The target is S23 ribosomal protein from bacteria, and the binder is a 76-residue minibinder.

Target sequence: MVKELVRKHQDLEIYKMAFDMAMQIFELSKKFPVEERYSLTDQIRRSDAPNVANASLSRSVCANLAEAWRKRRYEAAFVAKLNDCESEAAETQTWIEFSVKCGYLDVEIGRELYGTYNQILSGLVNMINHSESWLMKH

Starting binder, the first reference: NERERRRQARIVRRGFTLLRRLKRRLLRSGGNPQIAKNLNSLKEFVAELAADSPELAAEYDRLIAAIDSPDFDDDQ

Folding the sequences together gives this model.
Amino acid sequence: MVKELVRKHQDLEIYKMAFDMAMQIFELSKKFPVEERYSLTDQIRRSDAPNVANASLSRSVCANLAEAWRKRRYEAAFVAKLNDCESEAAETQTWIEFSVKCGYLDVEIGRELYGTYNQILSGLVNMINHSESWLMKH
Amino acid sequence: NERERRRQARIVRRGFTLLRRLKRRLLRSGGNPQIAKNLNSLKEFVAELAADSPELAAEYDRLIAAIDSPDFDDDQ
């Protein structure tokens, strides 16, 4: 994707992918047993609850990417937030694997979701490696 | 960093909770073969996640001893 075509965070291919994945995970998790409400269903649908009062790290990959987009005036802040997005995406992959191994999620569906998060992770790494070109310096 | 270590520990310990629940499911099912396969697969996955921390690996070993004990889960 040519960066000149990206005017808002919703235009990012990795944002579109993460949003589609969040919607699919939400629908799929409706079938998870109710006993998983605080372990698996809660974690896979959204970010963790904050361990500290101001921890934005409990937000979804989508929300953290939107925050990163807003921090493009300061490269260190932008990259730090993209690192948070990476951690969130990788944690989501772990919850997908838990869901499959517990027998709650079909293995082929799990493989597709996992693979899409690999693409999201690759896009995040690429943005971090080229962070200067994303900065707001018009 | 310490934030990432705490995140990993939290994830691994949630895996411990899932292992206990899946073992209880296996017992309540009377030994359903698919649930047994799922349990073995989950054991391997959680072991891999715990391997990077000696503390978590020791907790994992204690957990496996507990869930495979004849005395596991008084609710059964």
């Amino acid at each position: 994707m040519v960066k000149e075509l990206v005017r808002k965070h919703q235009d990012l291919e990795i944002y579109k992918m993460a949003f589609d994945m969040a919607m699919q995970i939400f629908e799929l998790s409706k079938k998870f047993p109710v006993e998983e409400r605080y372990s698996l269903t809660d974690q896979i649908r959204r970010s963790d609850a904050p361990n500290v009062a101001n921890a934005s790290l409990s937000r979804s990959v989508c929300a953290n990417l939107a925050e990163a987009w807003r921090k493009r005036r300061y490269e260190a802040a932008f990259v730090a937030k993209l690192n948070d997005c990476e951690s969130e995406a990788a944690e989501t992959q772990t919850w997908i694997e838990f869901s499959v191994k517990c027998g709650y999620l079909d293995v082929e569906i799990g493989r597709e979701l996992y693979g899409t998060y690999n693409q999201i992770l690759s896009g995040l790494v690429n943005m971090i490696n080229h962070s200067e070109s994303w900065l707001m310096k018009h | 960093n310490e934030r990432e270590r705490r995140r990993q520990a939290r994830i691994v310990r949630r895996g411990f909770t899932l292992l206990r629940r899946l073992k209880r499911r296996l017992l309540r099912s009377g030994g359903n073969p698919q649930i047994a396969k799922n349990l073995n697969s989950l054991k391997e996955f959680v072991a891999e996640l715990a391997a990077d921390s000696p503390e978590l690996a020791a907790e994992y070993d204690r957990l496996i001893a507990a869930i495979d004990s004849p005395d596991f889960d008084d609710d059964q």

Every structure and every effect below is computed, not measured: a structure prediction model's view of the interface is all that stands behind them.

### Mutant 1: I11F, R25V, F45Y

Three edits were made to the binder: I11F and R25V on helix 1, and F45Y on helix 2. The predicted outcome for binding was a decline, and a large one, so the reference stayed as it was. I11 had packed against the target's E91 and F98; F11 reached E91, T94 and W95 instead. R25 had hydrogen-bonded to the backbone of the target's C102, and V25 made no lasting contact. Y45 kept E97, F98 and K101 but lost T94. Valine has no polar group on its side chain to replace arginine's hydrogen bond, which may have contributed, but the three edits can't be separated.

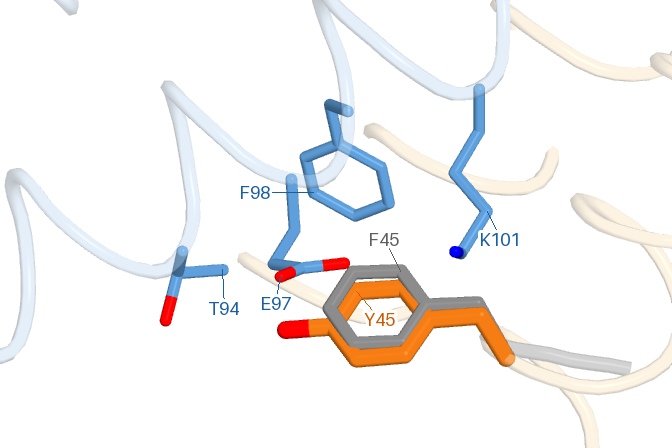
Close-up of F45Y with target residues T94, E97, F98 and K101; the old side chain is gray, the new one orange and the target blue. Dashes in these pictures mark polar contacts in a single prediction; some don't hold up in repeat predictions, and the text doesn't count them.

### Mutant 2: R7K, I11W, N38Y

The R7K, I11W, N38Y mutant was dropped, as it was predicted to bind the target worse. R7, on helix 1, had touched the target's S87 and formed a salt bridge with E91. K7 still lay against E91, but without the salt bridge. W11 gained plenty: contacts with Q43, T94, W95 and F98, plus a hydrogen bond to E91. On helix 2, Y38 settled against C102 and G103. Elsewhere, the binder's R14 lost W95 and its F45 lost T94. More contact at position 11 didn't rescue the trio, perhaps because the bulky new side chain disturbed its neighbors.

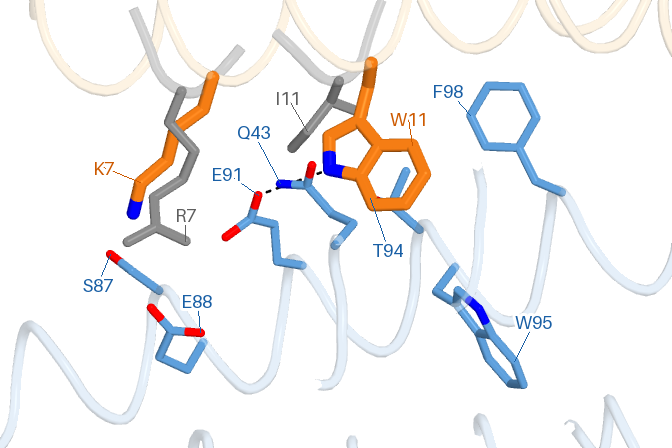
Close-up of I11W and R7K with target residues Q43, S87, E88, E91, T94, W95 and F98.

### Mutant 3: L42N

In this binder, L42N was predicted to reduce binding, by a wide margin. L42 sits on helix 2, where it packed against the target's F98 and the carbon-rich part of K101. The model couldn't settle on a reliable placement for the mutant, so there are no new contacts to compare. This was a single edit, so the loss belongs to it. The likely reason is that asparagine is polar and a poor replacement for leucine against a greasy phenylalanine.

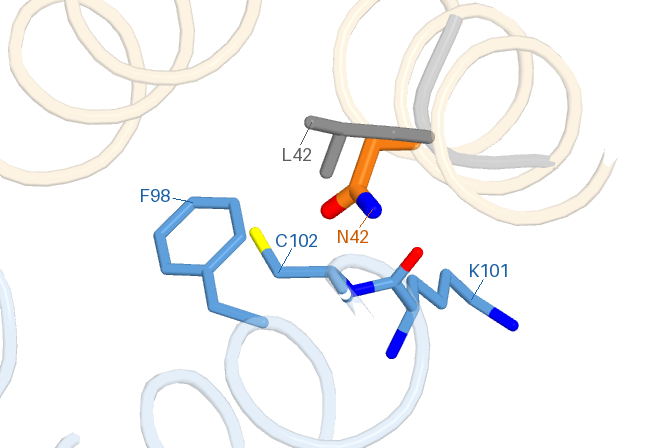
Close-up of L42N laid onto the reference's pose, with target residues F98, K101 and C102.

### Mutant 4: R7E, R10Q, L22Y

With R7E, R10Q and L22Y, all on helix 1, the binder was expected to bind much less tightly, and the reference was kept. R7 and R10 had both formed salt bridges with the target's E91, and R10 also hydrogen-bonded to Q43. L22 had only grazed K101 and C102. Again the mutant had no dependable pose. The edits removed two positive charges and added a negative one near a glutamate, so repulsion is a reasonable inference, though Y22 may have played a part.

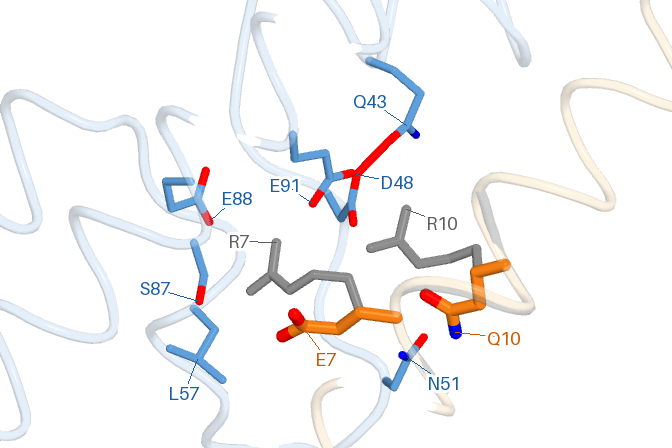
Close-up of R7E and R10Q laid onto the reference's pose, with target residues Q43, D48, N51, L57, S87, E88 and E91.

### Mutant 5: R21M, S41D, F45H

The next change to the binder was R21M on helix 1 with S41D and F45H on helix 2. The predicted outcome was a decline, again a large one. R21 had been busy, with a salt bridge to the target's E36 and hydrogen bonds to S39 and the backbone of E35. M21 merely packed against E36. H45 gained a hydrogen bond to E97 but lost T94, while position 41 only skimmed K101 before and after. Methionine can't replace arginine's charge-based contacts, which probably hurt, but the share of each edit is unknown.

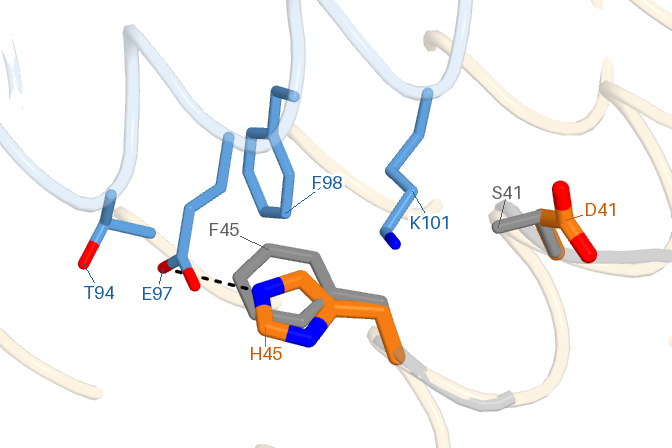
Close-up of F45H and S41D with target residues T94, E97, F98 and K101.

### Mutant 6: R10L, I11G, V46A

The R10L, I11G, V46A mutant was dropped too, predicted to bind far worse. On helix 1, L10 lost the hydrogen bond to the target's Q43 and the salt bridge with E91, and G11 was left with a faint touch on F98. On helix 2, V46 had only brushed F98, and A46 didn't reach the target steadily. The whole binder shifted, and R14 lost its contacts with Y38 and W95. Two helix 1 side chains had lost most of their grip at once, a plausible cause of the shift.

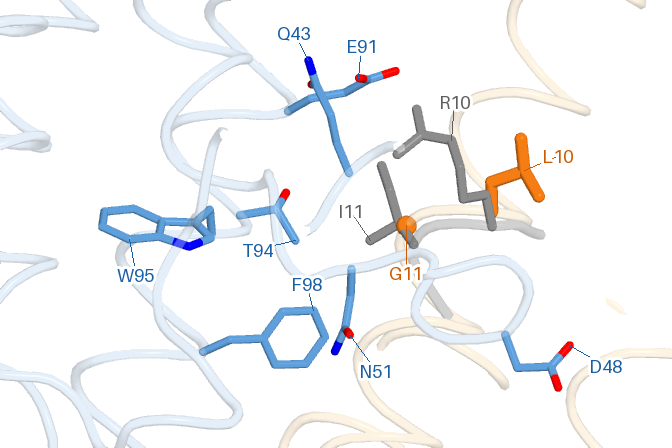
Close-up of I11G and R10L with target residues Q43, D48, N51, E91, T94, W95 and F98.

### Mutant 7: R7L

In this binder, R7L was predicted to reduce binding greatly. It isolates position 7: the salt bridge with the target's E91 and the packing on S87 both went, leaving L7 just grazing E91. The binder's nearby E4 also lost its hydrogen bond to S87. Leucine is a fair size but carries no charge, so it has little to offer a glutamate.

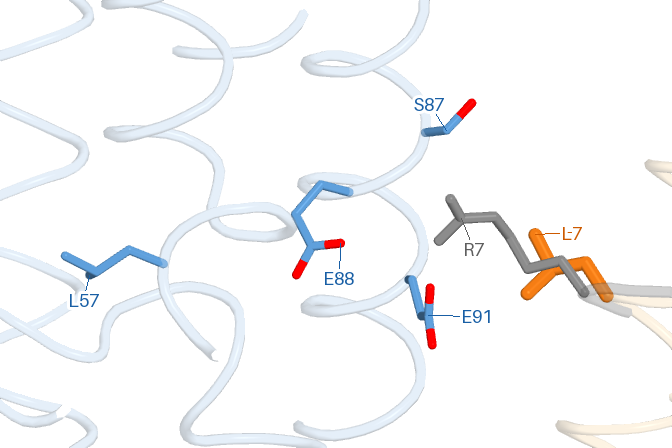
Close-up of R7L with target residues L57, S87, E88 and E91.

### Mutant 8: I11V, L18I, L42N

With I11V and L18I on helix 1 and L42N on helix 2, the binder was expected to bind far less tightly. In the reference, I11 packed on the target's E91 and F98, L18 on F98 and C102, and L42 on F98 and K101. No trustworthy pose came out for the mutant. L42N had already been predicted to do severe harm alone, so this says little about the two milder swaps.

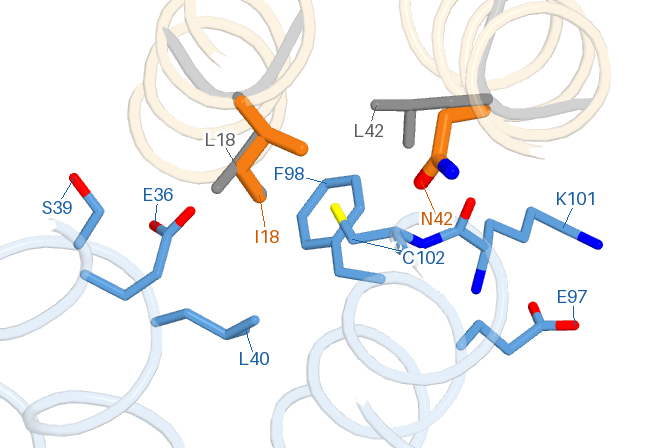
Close-up of L18I and L42N laid onto the reference's pose, with target residues E36, S39, L40, E97, F98, K101 and C102.

### Mutant 9: R21Y

One change was made to the binder, R21Y on helix 1, and the predicted outcome for binding was a decline. The arginine's salt bridge with the target's E36 and its hydrogen bonds to S39 and the backbone of E35 all vanished, and Y21 only skimmed E35 and E36. R14 also lost its hydrogen bond to the backbone of Y38. Tyrosine is uncharged, and here its ring found no real packing partner to make up for that.

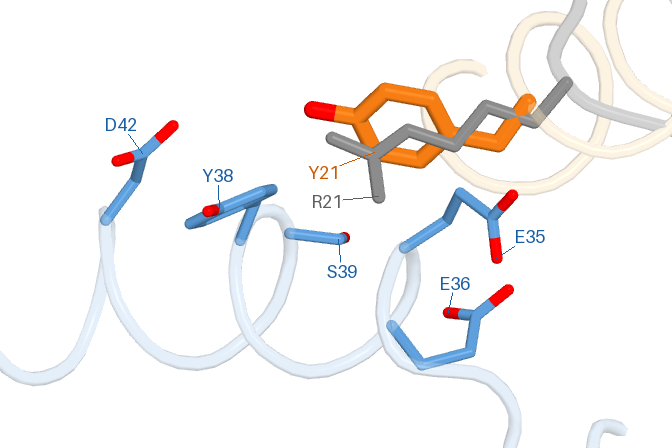
Close-up of R21Y with target residues E35, E36, Y38, S39 and D42.

### Mutant 10: L19A, L22Q, N32D

The L19A, L22Q, N32D mutant was a keeper, predicted to bind the target better, and all three edits carried forward into the new reference. Only position 22, on helix 1, changed its own contacts: Q22 packed on the target's C102 and hydrogen-bonded to Y104, where L22 had barely reached K101 and C102. Position 19 (helix 1) and position 32 (a loop) had no steady target contact before or after. I11 traded F98 for W95, and R14 and R21 each lost a backbone hydrogen bond. Q22's new polar contact is a likely contributor, but the edits were never tested apart.

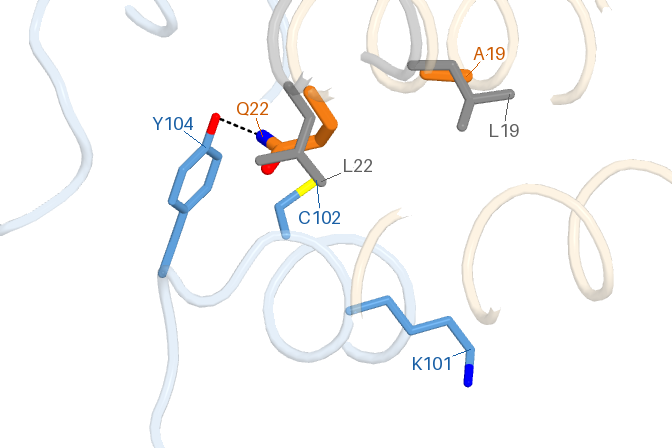
Close-up of L22Q and L19A with target residues K101, C102 and Y104.

### Mutant 11: R3N, Q22Y, F45N

In this binder, R3N and Q22Y on helix 1 with F45N on helix 2 were predicted to reduce binding sharply. The new reference had a salt bridge from R3 to the target's D84, Q22's contacts with C102 and Y104, and F45 packed among T94, E97, F98 and K101. The mutant had no pose worth reading. Losing a charge at 3 and an aromatic ring at 45 both look costly, but which mattered more is unknown.

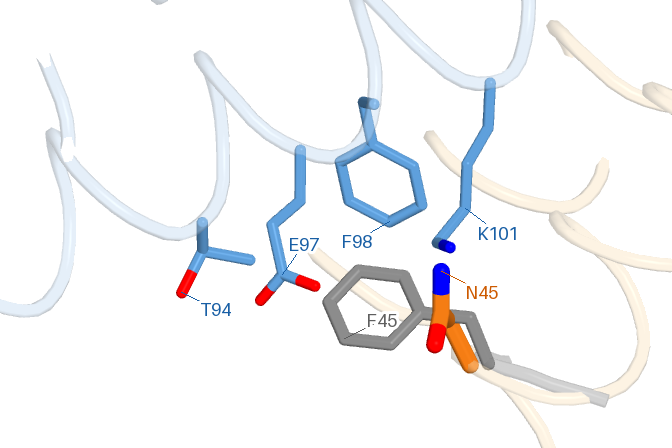
Close-up of F45N laid onto the reference's pose, with target residues T94, E97, F98 and K101.

### Mutant 12: R7H, I11N, F45K

With R7H, I11N and F45K, the binder was expected to bind much less tightly. H7 kept S87 and a hydrogen bond to E91 on the target but lost the salt bridges with E88 and E91. N11 swapped E91 and W95 for T94. On helix 2, K45 gained a salt bridge with E97 and lost T94. That new charge pairing evidently didn't offset the rest, perhaps because lysine lacks the ring that suited this greasy patch.

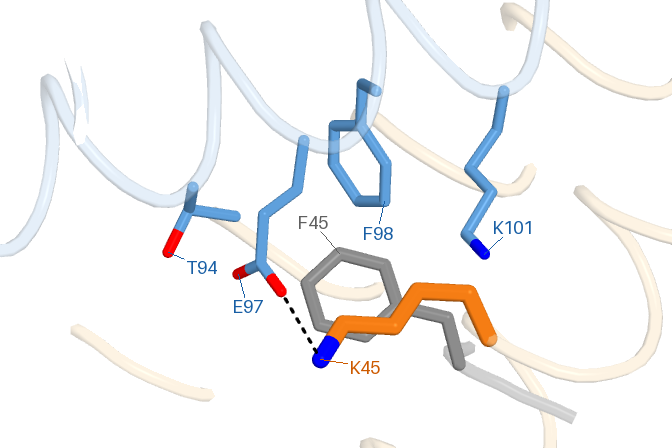
Close-up of F45K with target residues T94, E97, F98 and K101.

### Mutant 13: R7N, R10Y, Q22N

Three helix 1 edits went into the binder: R7N, R10Y and Q22N. The predicted outcome was a decline. N7 kept only a hydrogen bond to the target's E91. Y10 held on to Q43 and added W95, but lost its salt bridge with E91. N22, one carbon shorter than glutamine, just grazed C102 and Y104. Losing two positive charges opposite glutamates is the likeliest cause, though the edits came together.

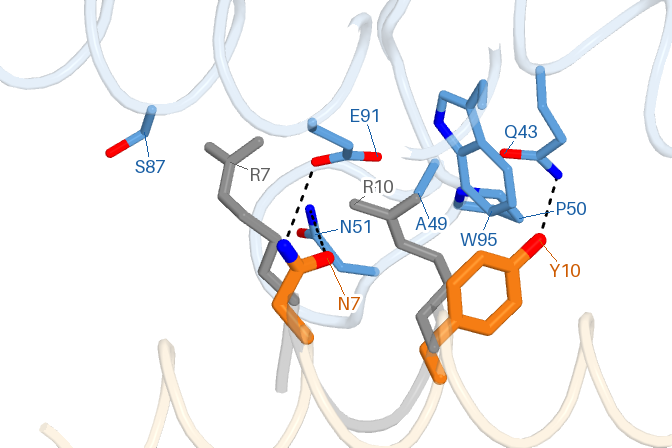
Close-up of R10Y and R7N with target residues Q43, A49, P50, N51, S87, E91 and W95.

### Mutant 14: R21N

The R21N mutant was kept, predicted to bind the target better, and it became the reference. R21 had packed on the target's E35 and E36 and formed a salt bridge with E36. N21 gave up the charge but still packed on E36 and hydrogen-bonded to it. The binder's R14 and T17 both gained contact with S39. The smaller side chain may have let the helix sit closer there, but the contacts don't fully explain why asparagine should beat arginine.

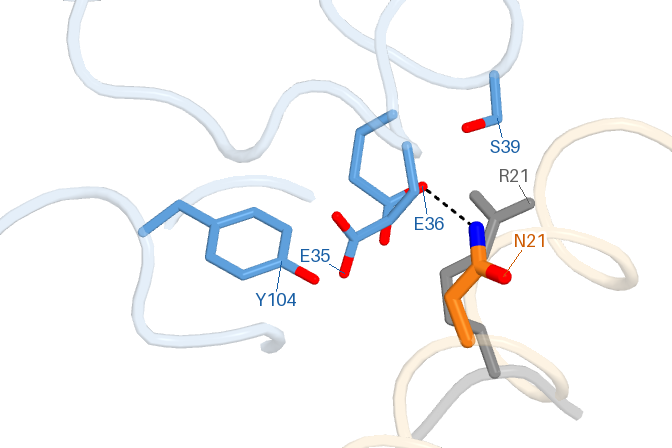
Close-up of R21N with target residues E35, E36, S39 and Y104.

### Mutant 15: R7F, L18F, S41Q

In this binder, R7F and L18F on helix 1 with S41Q on helix 2 were predicted to reduce binding. F7 lost the salt bridges with the target's E88 and E91. F18 gained W95 but lost E36 and C102, and position 41 went on skimming K101. N21 picked up hydrogen bonds to S39 and the backbone of E35, while R10 lost its bond to Q43. The lost charge at 7 is the simplest suspect, with L18F unresolved.

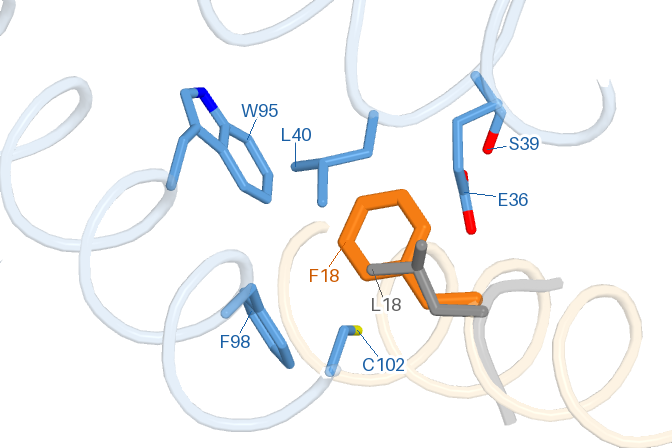
Close-up of L18F with target residues E36, S39, L40, W95, F98 and C102.

### Mutant 16: R3K

With R3K, near the start of helix 1, the binder was expected to bind about as tightly as before, so the reference stayed. The salt bridge with the target's D84 was there in both versions. Lysine and arginine are both positively charged, which is probably all this spot asks for.

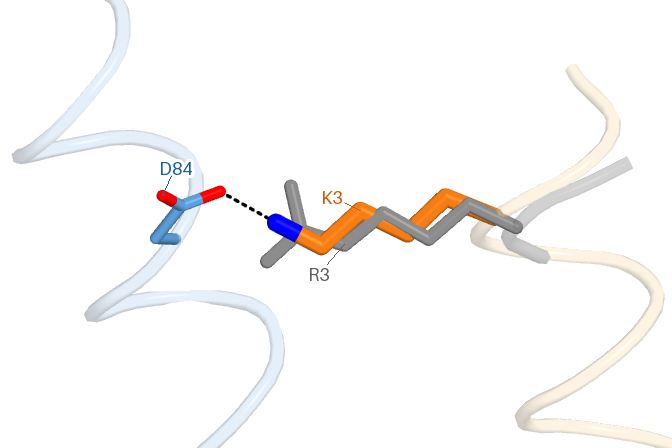
Close-up of R3K with target residue D84.

### Mutant 17: I11N

The last change to the binder was I11N alone, and the predicted outcome was a large decline. I11 had packed on the target's E91 and W95; N11 barely met T94 and F98. R7 lost its contact with S87 and its salt bridges with E88 and E91, although R14 gained one with E91. A small polar side chain is a poor match for the aromatic surface here, and the damage seems to have spread to R7.

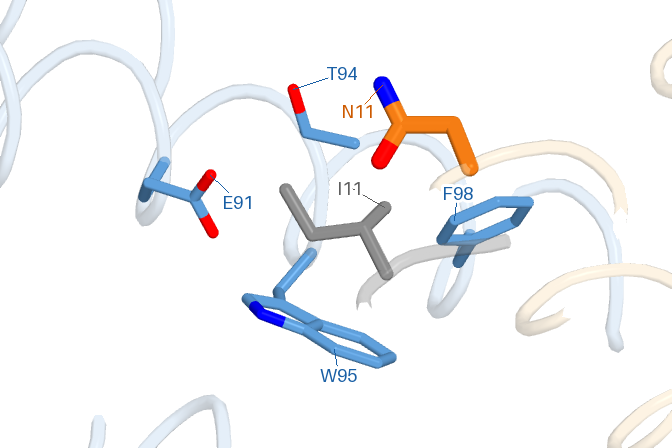
Close-up of I11N with target residues E91, T94, W95 and F98.

### Where it ended up

The best design overall was the R21N mutant, which also carries L19A, L22Q and N32D. It was predicted to bind better than the starting binder.

Final binder: NERERRRQARIVRRGFTLARNQKRRLLRSGGDPQIAKNLNSLKEFVAELAADSPELAAEYDRLIAAIDSPDFDDDQ

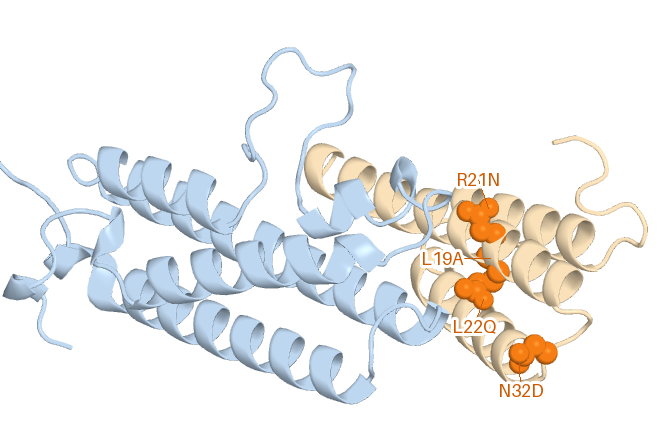
The whole final complex, with the target pale blue, the binder pale orange and the side chains that differ from the start shown as orange spheres.

### What this target wants from a binder

The predictions favor a helix with positive charge at one end and greasy side chains further along. Keep arginine at 7, facing the target's E88 and E91. Leucine there was costly by itself, and every other replacement arrived in a losing group, including lysine. Arginine at 10 looks useful for E91 and Q43, but it was only ever changed in company. At 3, either arginine or lysine serves D84.

Keep isoleucine at 11, near W95. Asparagine failed there alone; the larger aromatics, valine and glycine failed only in combinations. Keep leucine at 42 against F98, since asparagine was badly tolerated. Phenylalanine at 45 is probably worth keeping too: tyrosine, histidine, asparagine and lysine all appeared in losing groups, though none was tested alone. Leucine at 18 is the safe default, on weaker evidence.

Near the target's E36, position 21 favored a short polar asparagine over arginine, while tyrosine did worse than arginine. At 22, glutamine can reach C102 and Y104, but its benefit is tied up with L19A and N32D.

Above all, avoid putting polar side chains into the patch around F98 and W95, or giving up the positive charge that faces the glutamates.